Target, bacterial holo-[acyl-carrier-protein] synthase: MIIGIGNDIFEVTRMKRELERDGESLKRQLFTPREIVYCESKRYPERHFAARFAAKEALLKALSTGLTTEMSWHEVEIQNKQNGQPFFMLSGKILETANRLGANKLFLSLSHTEEWASANVILES

Starting binder, a 121-residue nanobody: QVQLVESGGGLVQAGGSLRLSCAASGRTDSITAMGWFRQAPGKEREFVAVVRLPFGRTDYAHSVKGRFTISRDNAKNTVYLQMNSLKPEDTAVYYCAVRALLGPYDSRPYWGQGTQVTVSS

The predicted pose of the binder on its target:
């Protein structure tokens, strides 16, 4: 049974500008070391950073909760399978929230262009 | 390392409005999110609204969407909660909350002391 759906769209150009302005601080605020290494290995890192940020926002929407002040961005990590398929690894308060809601399966789809990144999240019991 | 001072609570008739303020001091350059929670007598504390930095994204509890607006003034390190169309069920102690990044991967929540909002019918 689907228990949550979330979607987010984020401007890649906005991510690029913010990374150019304060990139080390911003990256450490929003992303795990594994995510940073992955994104920076790509031809257009800003697209992948934007997509991961959109994924984190979409997950929060799907959980239907604004417990962000009780949560850290590092509690959500997007990893990739060998075939490139993205998936979530959750920890901390976000994992506890997902468990409380009975979200036993998390589905993630990412897409991006030069200008936009999109993420869709489905939570299933 | 972050101190919060709330203000703006009080008694108001149903249908009325109030504006809550929360001023942050201390390590305010490390704040990554600012928001509001509330707790009614005999109930668990619940999320009301949040604004996340640096992109300014906001989110609201379903019960307050369309009636409440969160905003911030970076120059004063202050977050506001504009509460319109108040209902008796909005009666609660309202708490300001922030999250601050104090070092690499050292992110902590901070809470205000709370301000009472009472909505009479």

The site combines a partly hydrophobic patch around target F10, L26 and F53, the polar helix residues Q29 and E57, and a loop from S64 to S72. The binder's CDR2 meets the patch and E57, CDR1 and CDR3 both reach Q29, and CDR3 joins the framework against the loop. Numbering is sequential along each chain and follows no antibody scheme.

All structures and binding effects here are model predictions, and experiments might show otherwise. Each mutant is built on and compared with the parent sequence, meaning the best design so far.

Does swapping M to N at position 34 and R to Y at position 52 reduce predicted binding to the target? Yes, it reduces it sharply. In the parent, binder R52 in CDR2 forms a salt bridge with target E57 and rests against W73, while binder M34 in CDR1 only grazes target T69. The mutant has no reliable bound structure. Losing the charge pair is a plausible cause, but either swap could be responsible.

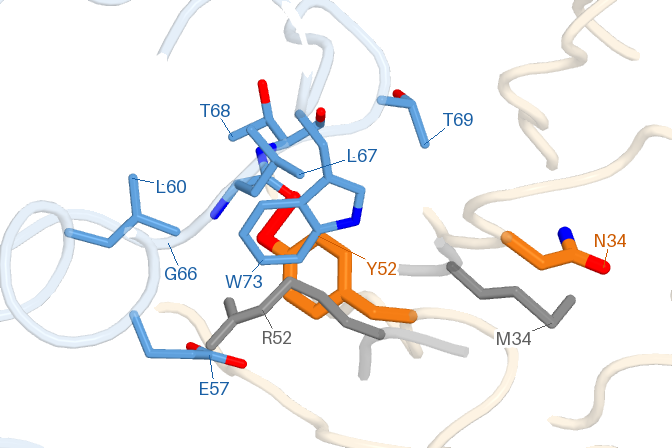
R to Y at position 52 and M to N at position 34, with old side chains gray, new ones orange, and target residues including E57, T69 and W73 blue. Here and below, any dashes link polar atoms that lie close in one sampled model; only those that persist from model to model count as bonds in the text.

True or false: T to S at position 32 weakens predicted binding. True, it becomes weaker. Binder T32 in CDR1 lies against target Q29, and with serine the binder's placement is uncertain. Serine keeps the hydroxyl but lacks the methyl group, which suggests that the nonpolar part of threonine is what helps.

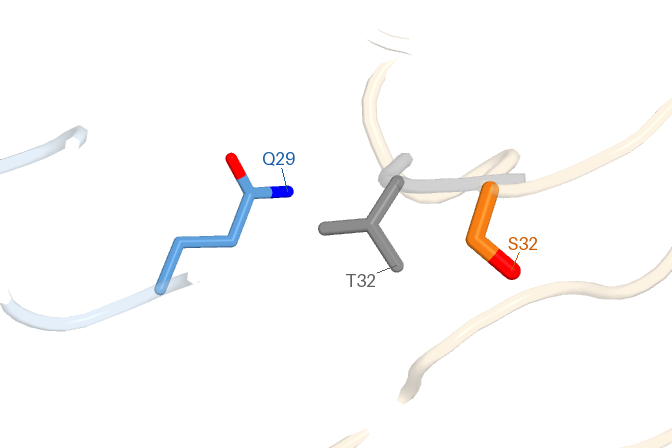
T to S at position 32, beside target Q29.

In what direction, if any, would L to I at position 101 and Y to L at position 105 move computed binding? Downward. In the parent's CDR3, L101 touches target Q29, and Y105 sits against target P33 and H74. Aromatic rings stack well on proline and histidine, so leucine may be a poor substitute, although the mutant cannot be placed confidently and neither swap is tested alone.

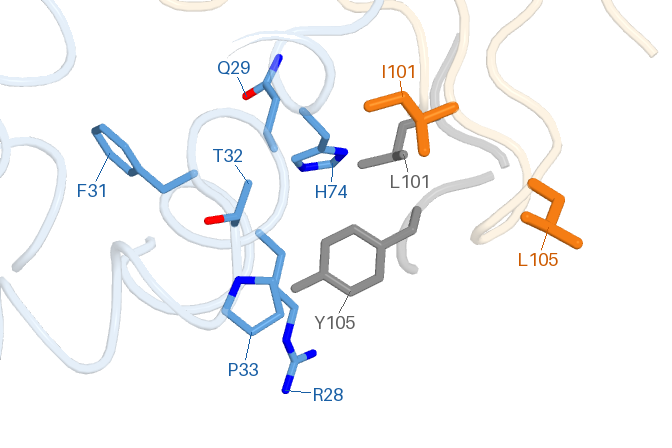
L to I at position 101 and Y to L at position 105, overlaid on the parent's pose near target Q29, P33 and H74.

Is the target expected to be bound less tightly after R to M at position 99 and P to G at position 109? Yes, much less tightly. Binder R99 in CDR3 hydrogen bonds to the backbone of target T69, E70 and M71, while binder P109 just brushes T69. No dependable complex emerges for the mutant. Methionine's side chain cannot donate those bonds, and glycine may also loosen CDR3.

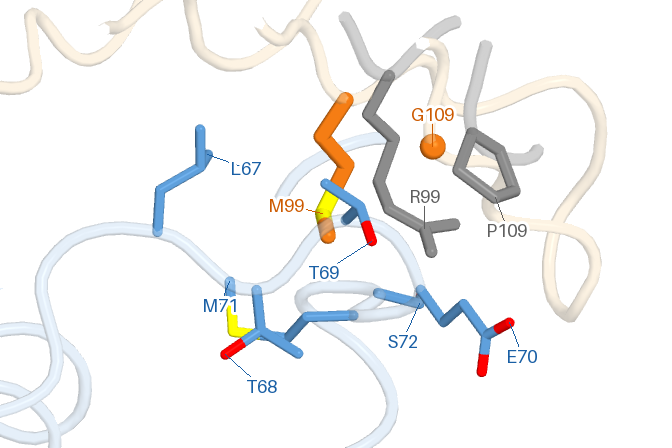
R to M at position 99 and P to G at position 109, along target L67 to S72.

Does S to M at position 107 reduce modelled binding? Yes, and by a wide margin. Binder S107 in CDR3 makes only marginal contact with target S72, and the mutant's position is unresolved. Methionine may be too large for the space, but the contacts do not explain so great a loss.

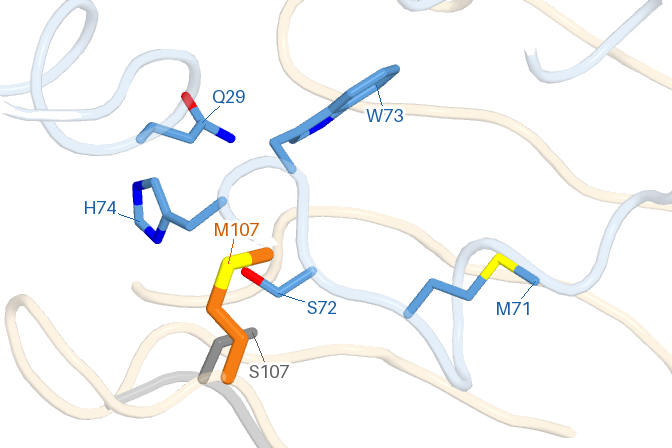
S to M at position 107, overlaid on the parent's pose near target M71, S72, W73 and H74.

True or false: L to N at position 53 and P to L at position 54 give a weaker predicted binder. True, it weakens. In the parent's CDR2, L53 skims target Q29 and P54 rests on target L26. Proline restricts the backbone, so replacing it alongside its neighbor might reshape the loop, though there is no trustworthy mutant structure to confirm this.

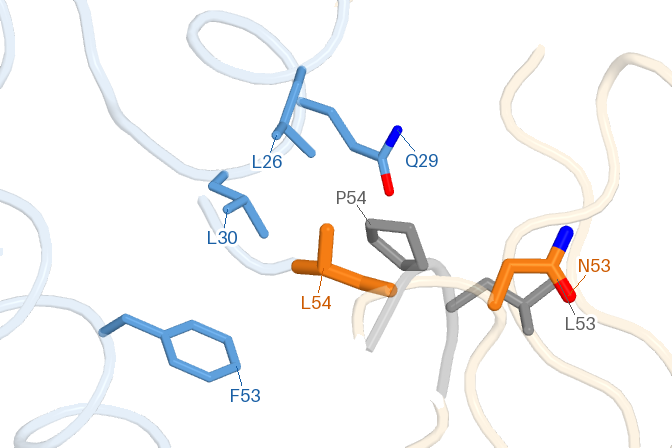
L to N at position 53 and P to L at position 54, with target L26, Q29, L30 and F53.

Which way, if at all, would T to V at position 32 and V to I at position 98 move predicted binding? Upward, and both swaps enter the parent sequence. Binder V32 meets target Q29 as threonine does, and binder I98 in CDR3 still only grazes target T69. A nonpolar preference at position 32 would fit the serine result, but the unchanged contacts do not reveal which swap helps.

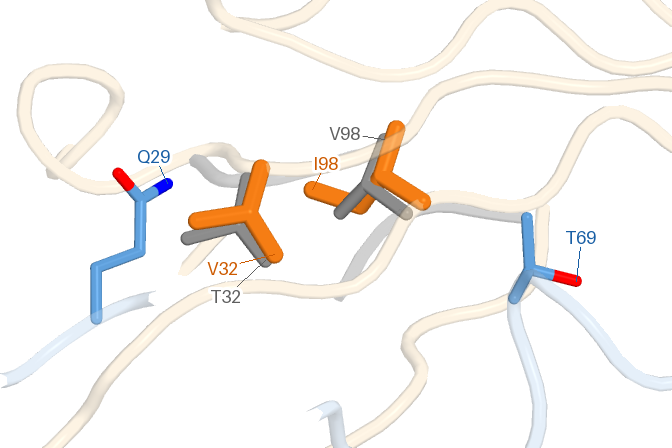
T to V at position 32 and V to I at position 98, with target Q29 and T69.

Will the model have the target bound less tightly after R to Q at position 52? Yes, far less tightly. Neutral, shorter glutamine cannot reproduce arginine's salt bridge to target E57 and may fall short of W73. The mutant finds no convincing binding arrangement, suggesting that this parent depends on those contacts.

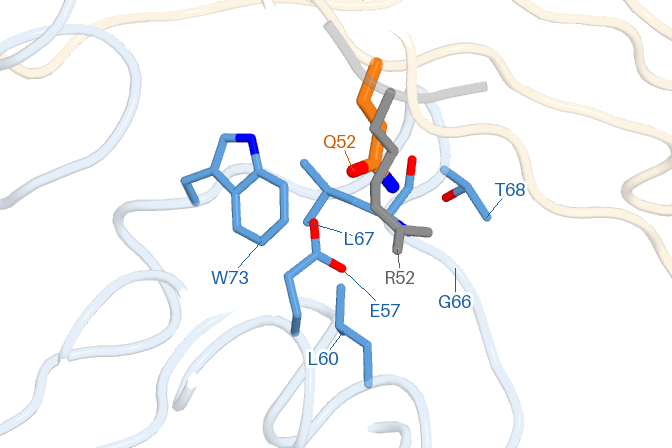
R to Q at position 52, near target E57, L67 and W73.

Does R to Y at position 52, on its own, reduce predicted binding? Yes, it does. Tyrosine could in principle lie against target W73, but it offers E57 no positive charge, and the complex is again uncertain. An aromatic ring apparently does not make up for arginine here.

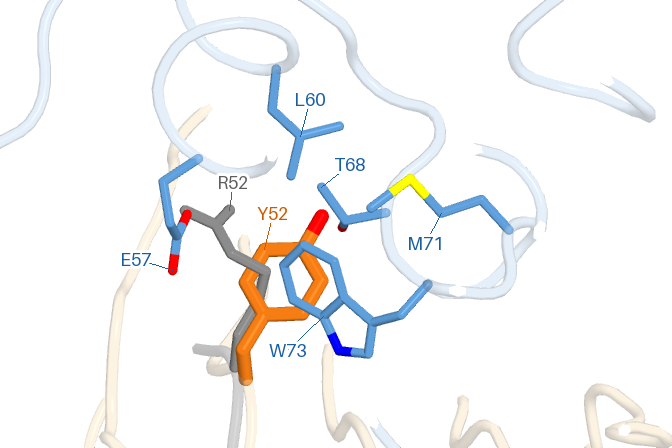
R to Y at position 52, near target E57, M71 and W73.

True or false: F to D at position 55 and R to S at position 57 weaken computed binding. True, it becomes far weaker. Binder F55 in CDR2 nestles among target F10, R14, M15, E18 and F53. Binder R57, although near the like-charged target R14, forms a salt bridge with target D8 and a hydrogen bond to the I9 backbone. The mutant cannot be reliably positioned. Putting a charge into a hydrophobic patch and removing a salt bridge could both be costly.

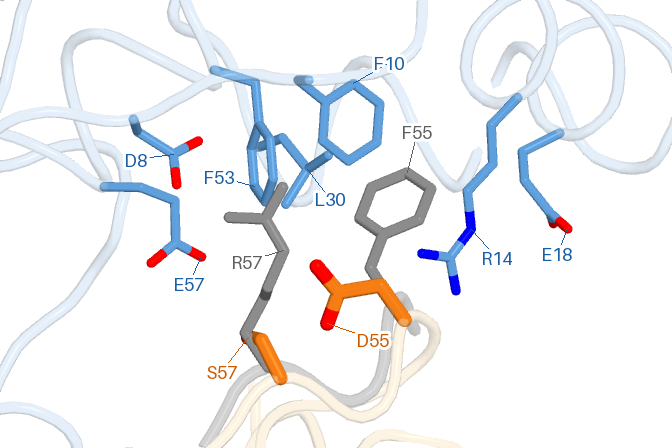
F to D at position 55 and R to S at position 57, overlaid on the parent's pose near target D8, F10, R14 and F53.

In what direction, if any, would L to M at position 101 move predicted binding? Strongly upward, so M101 joins the parent sequence. Leucine scarcely reaches target Q29 in the current parent, whereas the longer, flexible methionine settles against it. Binder L53 gains a backbone hydrogen bond with Q29, and binder Y105 gains one with target H74 plus contact with I36, while binder R99 stops packing against target E70. Methionine seems to let the surrounding interface seat better.

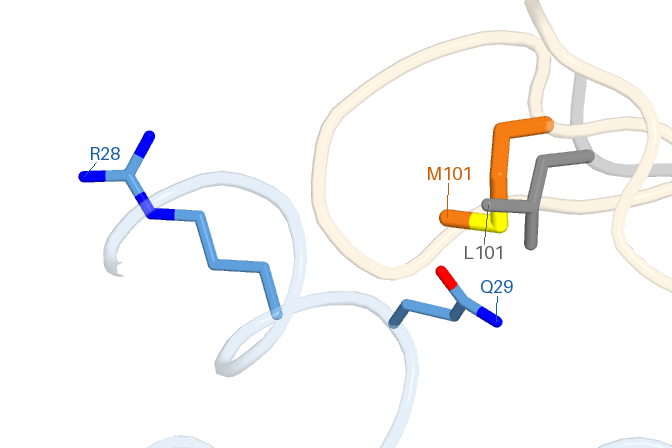
L to M at position 101, beside target R28 and Q29.

Is the target predicted to be held less tightly after R to N at position 52 and P to G at position 104? Yes, much less tightly. Binder N52 hydrogen bonds to the backbone of target L67 but gives up E57 and W73, and binder G104 loses proline's faint contact with target R28. Binder R57 also loses target D8 and F10. New contacts with target T68, T69 and S72 apparently do not compensate.

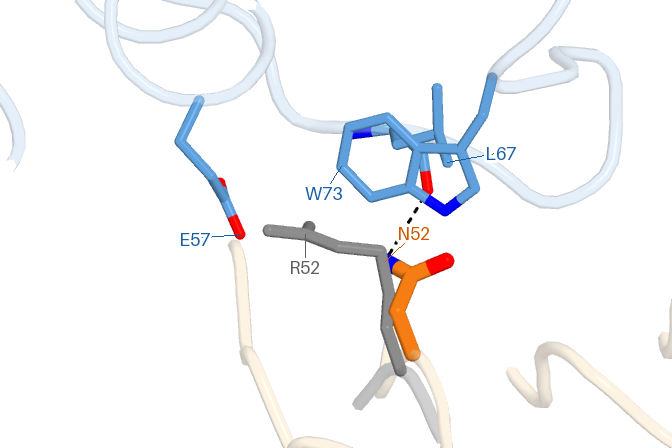
R to N at position 52, with target E57, L67 and W73.

Does P to I at position 54 reduce modelled binding? Yes, it reduces it. Isoleucine extends the contact from target L26 to Q29 and L30, but binder L53 loses its backbone hydrogen bond with Q29. That loss, or added loop flexibility, may outweigh the extra packing.

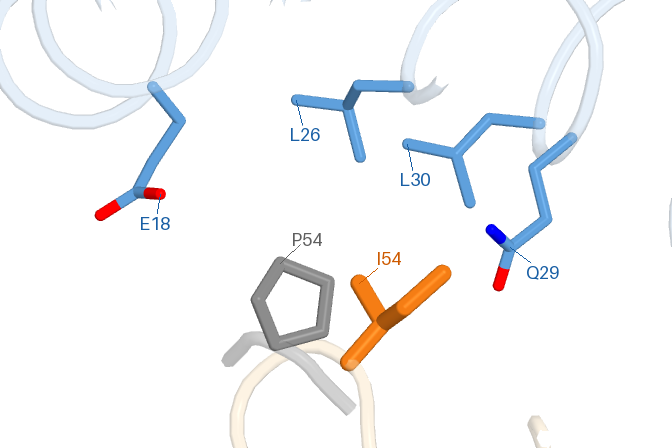
P to I at position 54, with target E18, L26, Q29 and L30.

True or false: R to Q at position 52 together with P to I at position 54 weakens predicted binding. False, it becomes stronger, and both swaps are carried forward. Binder Q52 trades target E57 and W73 for a hydrogen bond to the L67 backbone, while binder I54 covers target L26, Q29 and L30. Binder V50 gains target T68, binder F55 exchanges target M15 for L30, and the bonds from binder L53 to target Q29 and binder R57 to target D8 disappear. Each swap loses alone, so together they may let CDR2 settle differently. However, the lone glutamine swap predates M101, which could also matter.

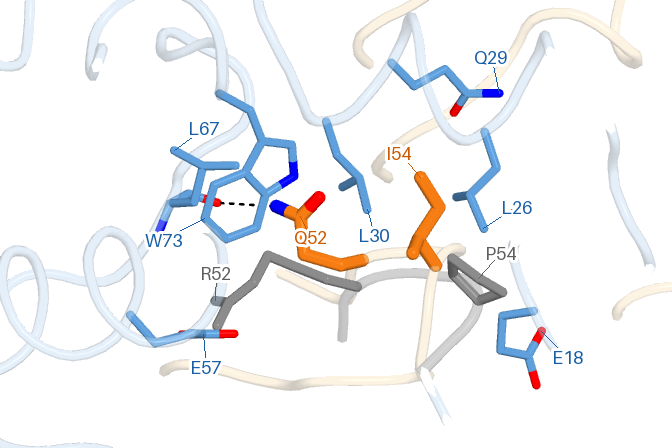
R to Q at position 52 and P to I at position 54, with target L26, Q29, L30, E57, L67 and W73.

Which way, if at all, would L to F at position 53 and R to E at position 108 move computed binding? Downward. Neither position holds a consistent target contact before or after. Binder D59 gains a hydrogen bond to the target L67 backbone, while binder Y105 loses its backbone bond with target H74, so the effect is probably indirect.

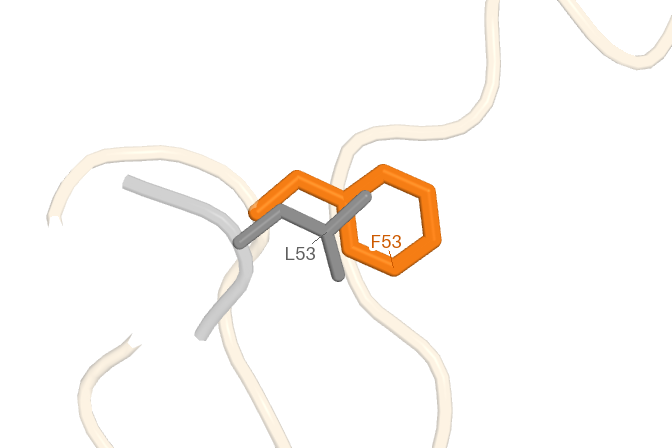
L to F at position 53, with no target residue near enough to draw.

The best design carries V32, Q52, I54, I98 and M101 and is predicted to bind far better than the start, with a confidently modelled interface: QVQLVESGGGLVQAGGSLRLSCAASGRTDSIVAMGWFRQAPGKEREFVAVVQLIFGRTDYAHSVKGRFTISRDNAKNTVYLQMNSLKPEDTAVYYCAIRAMLGPYDSRPYWGQGTQVTVSS

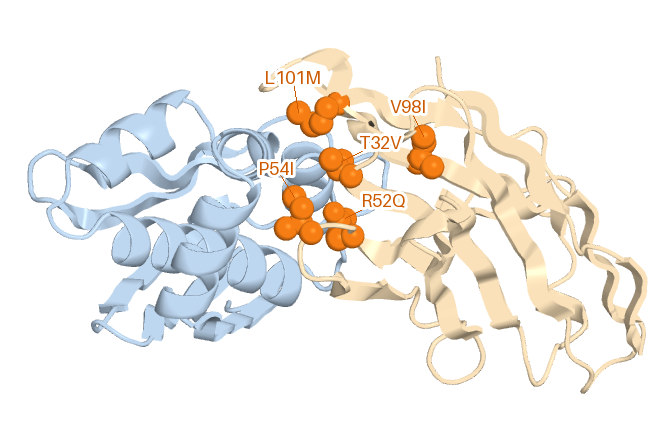
The final complex, with the target pale blue, the binder pale orange, and side chains that differ from the start as orange spheres.

What, then, does this target want? The predictions favor an aromatic binder F55 in the patch around target F10 and F53, nonpolar V32 and M101 against target Q29, aromatic Y105 on target P33 and H74, and R99 donating a hydrogen bond to the target loop's backbone. Of these, only M101 is isolated as a gain, and the evidence for F55, R99 and Y105 comes from paired swaps.

Binder positions 52 and 54 are best chosen together: arginine with proline reaches target E57, while glutamine with isoleucine, in the presence of M101, fares better against target L67 and L30. The predictions disfavor changing just one of that pair, serine at 32, methionine at 107, and swaps that strip away the aromatic contacts or the hydrogen bonding of R99.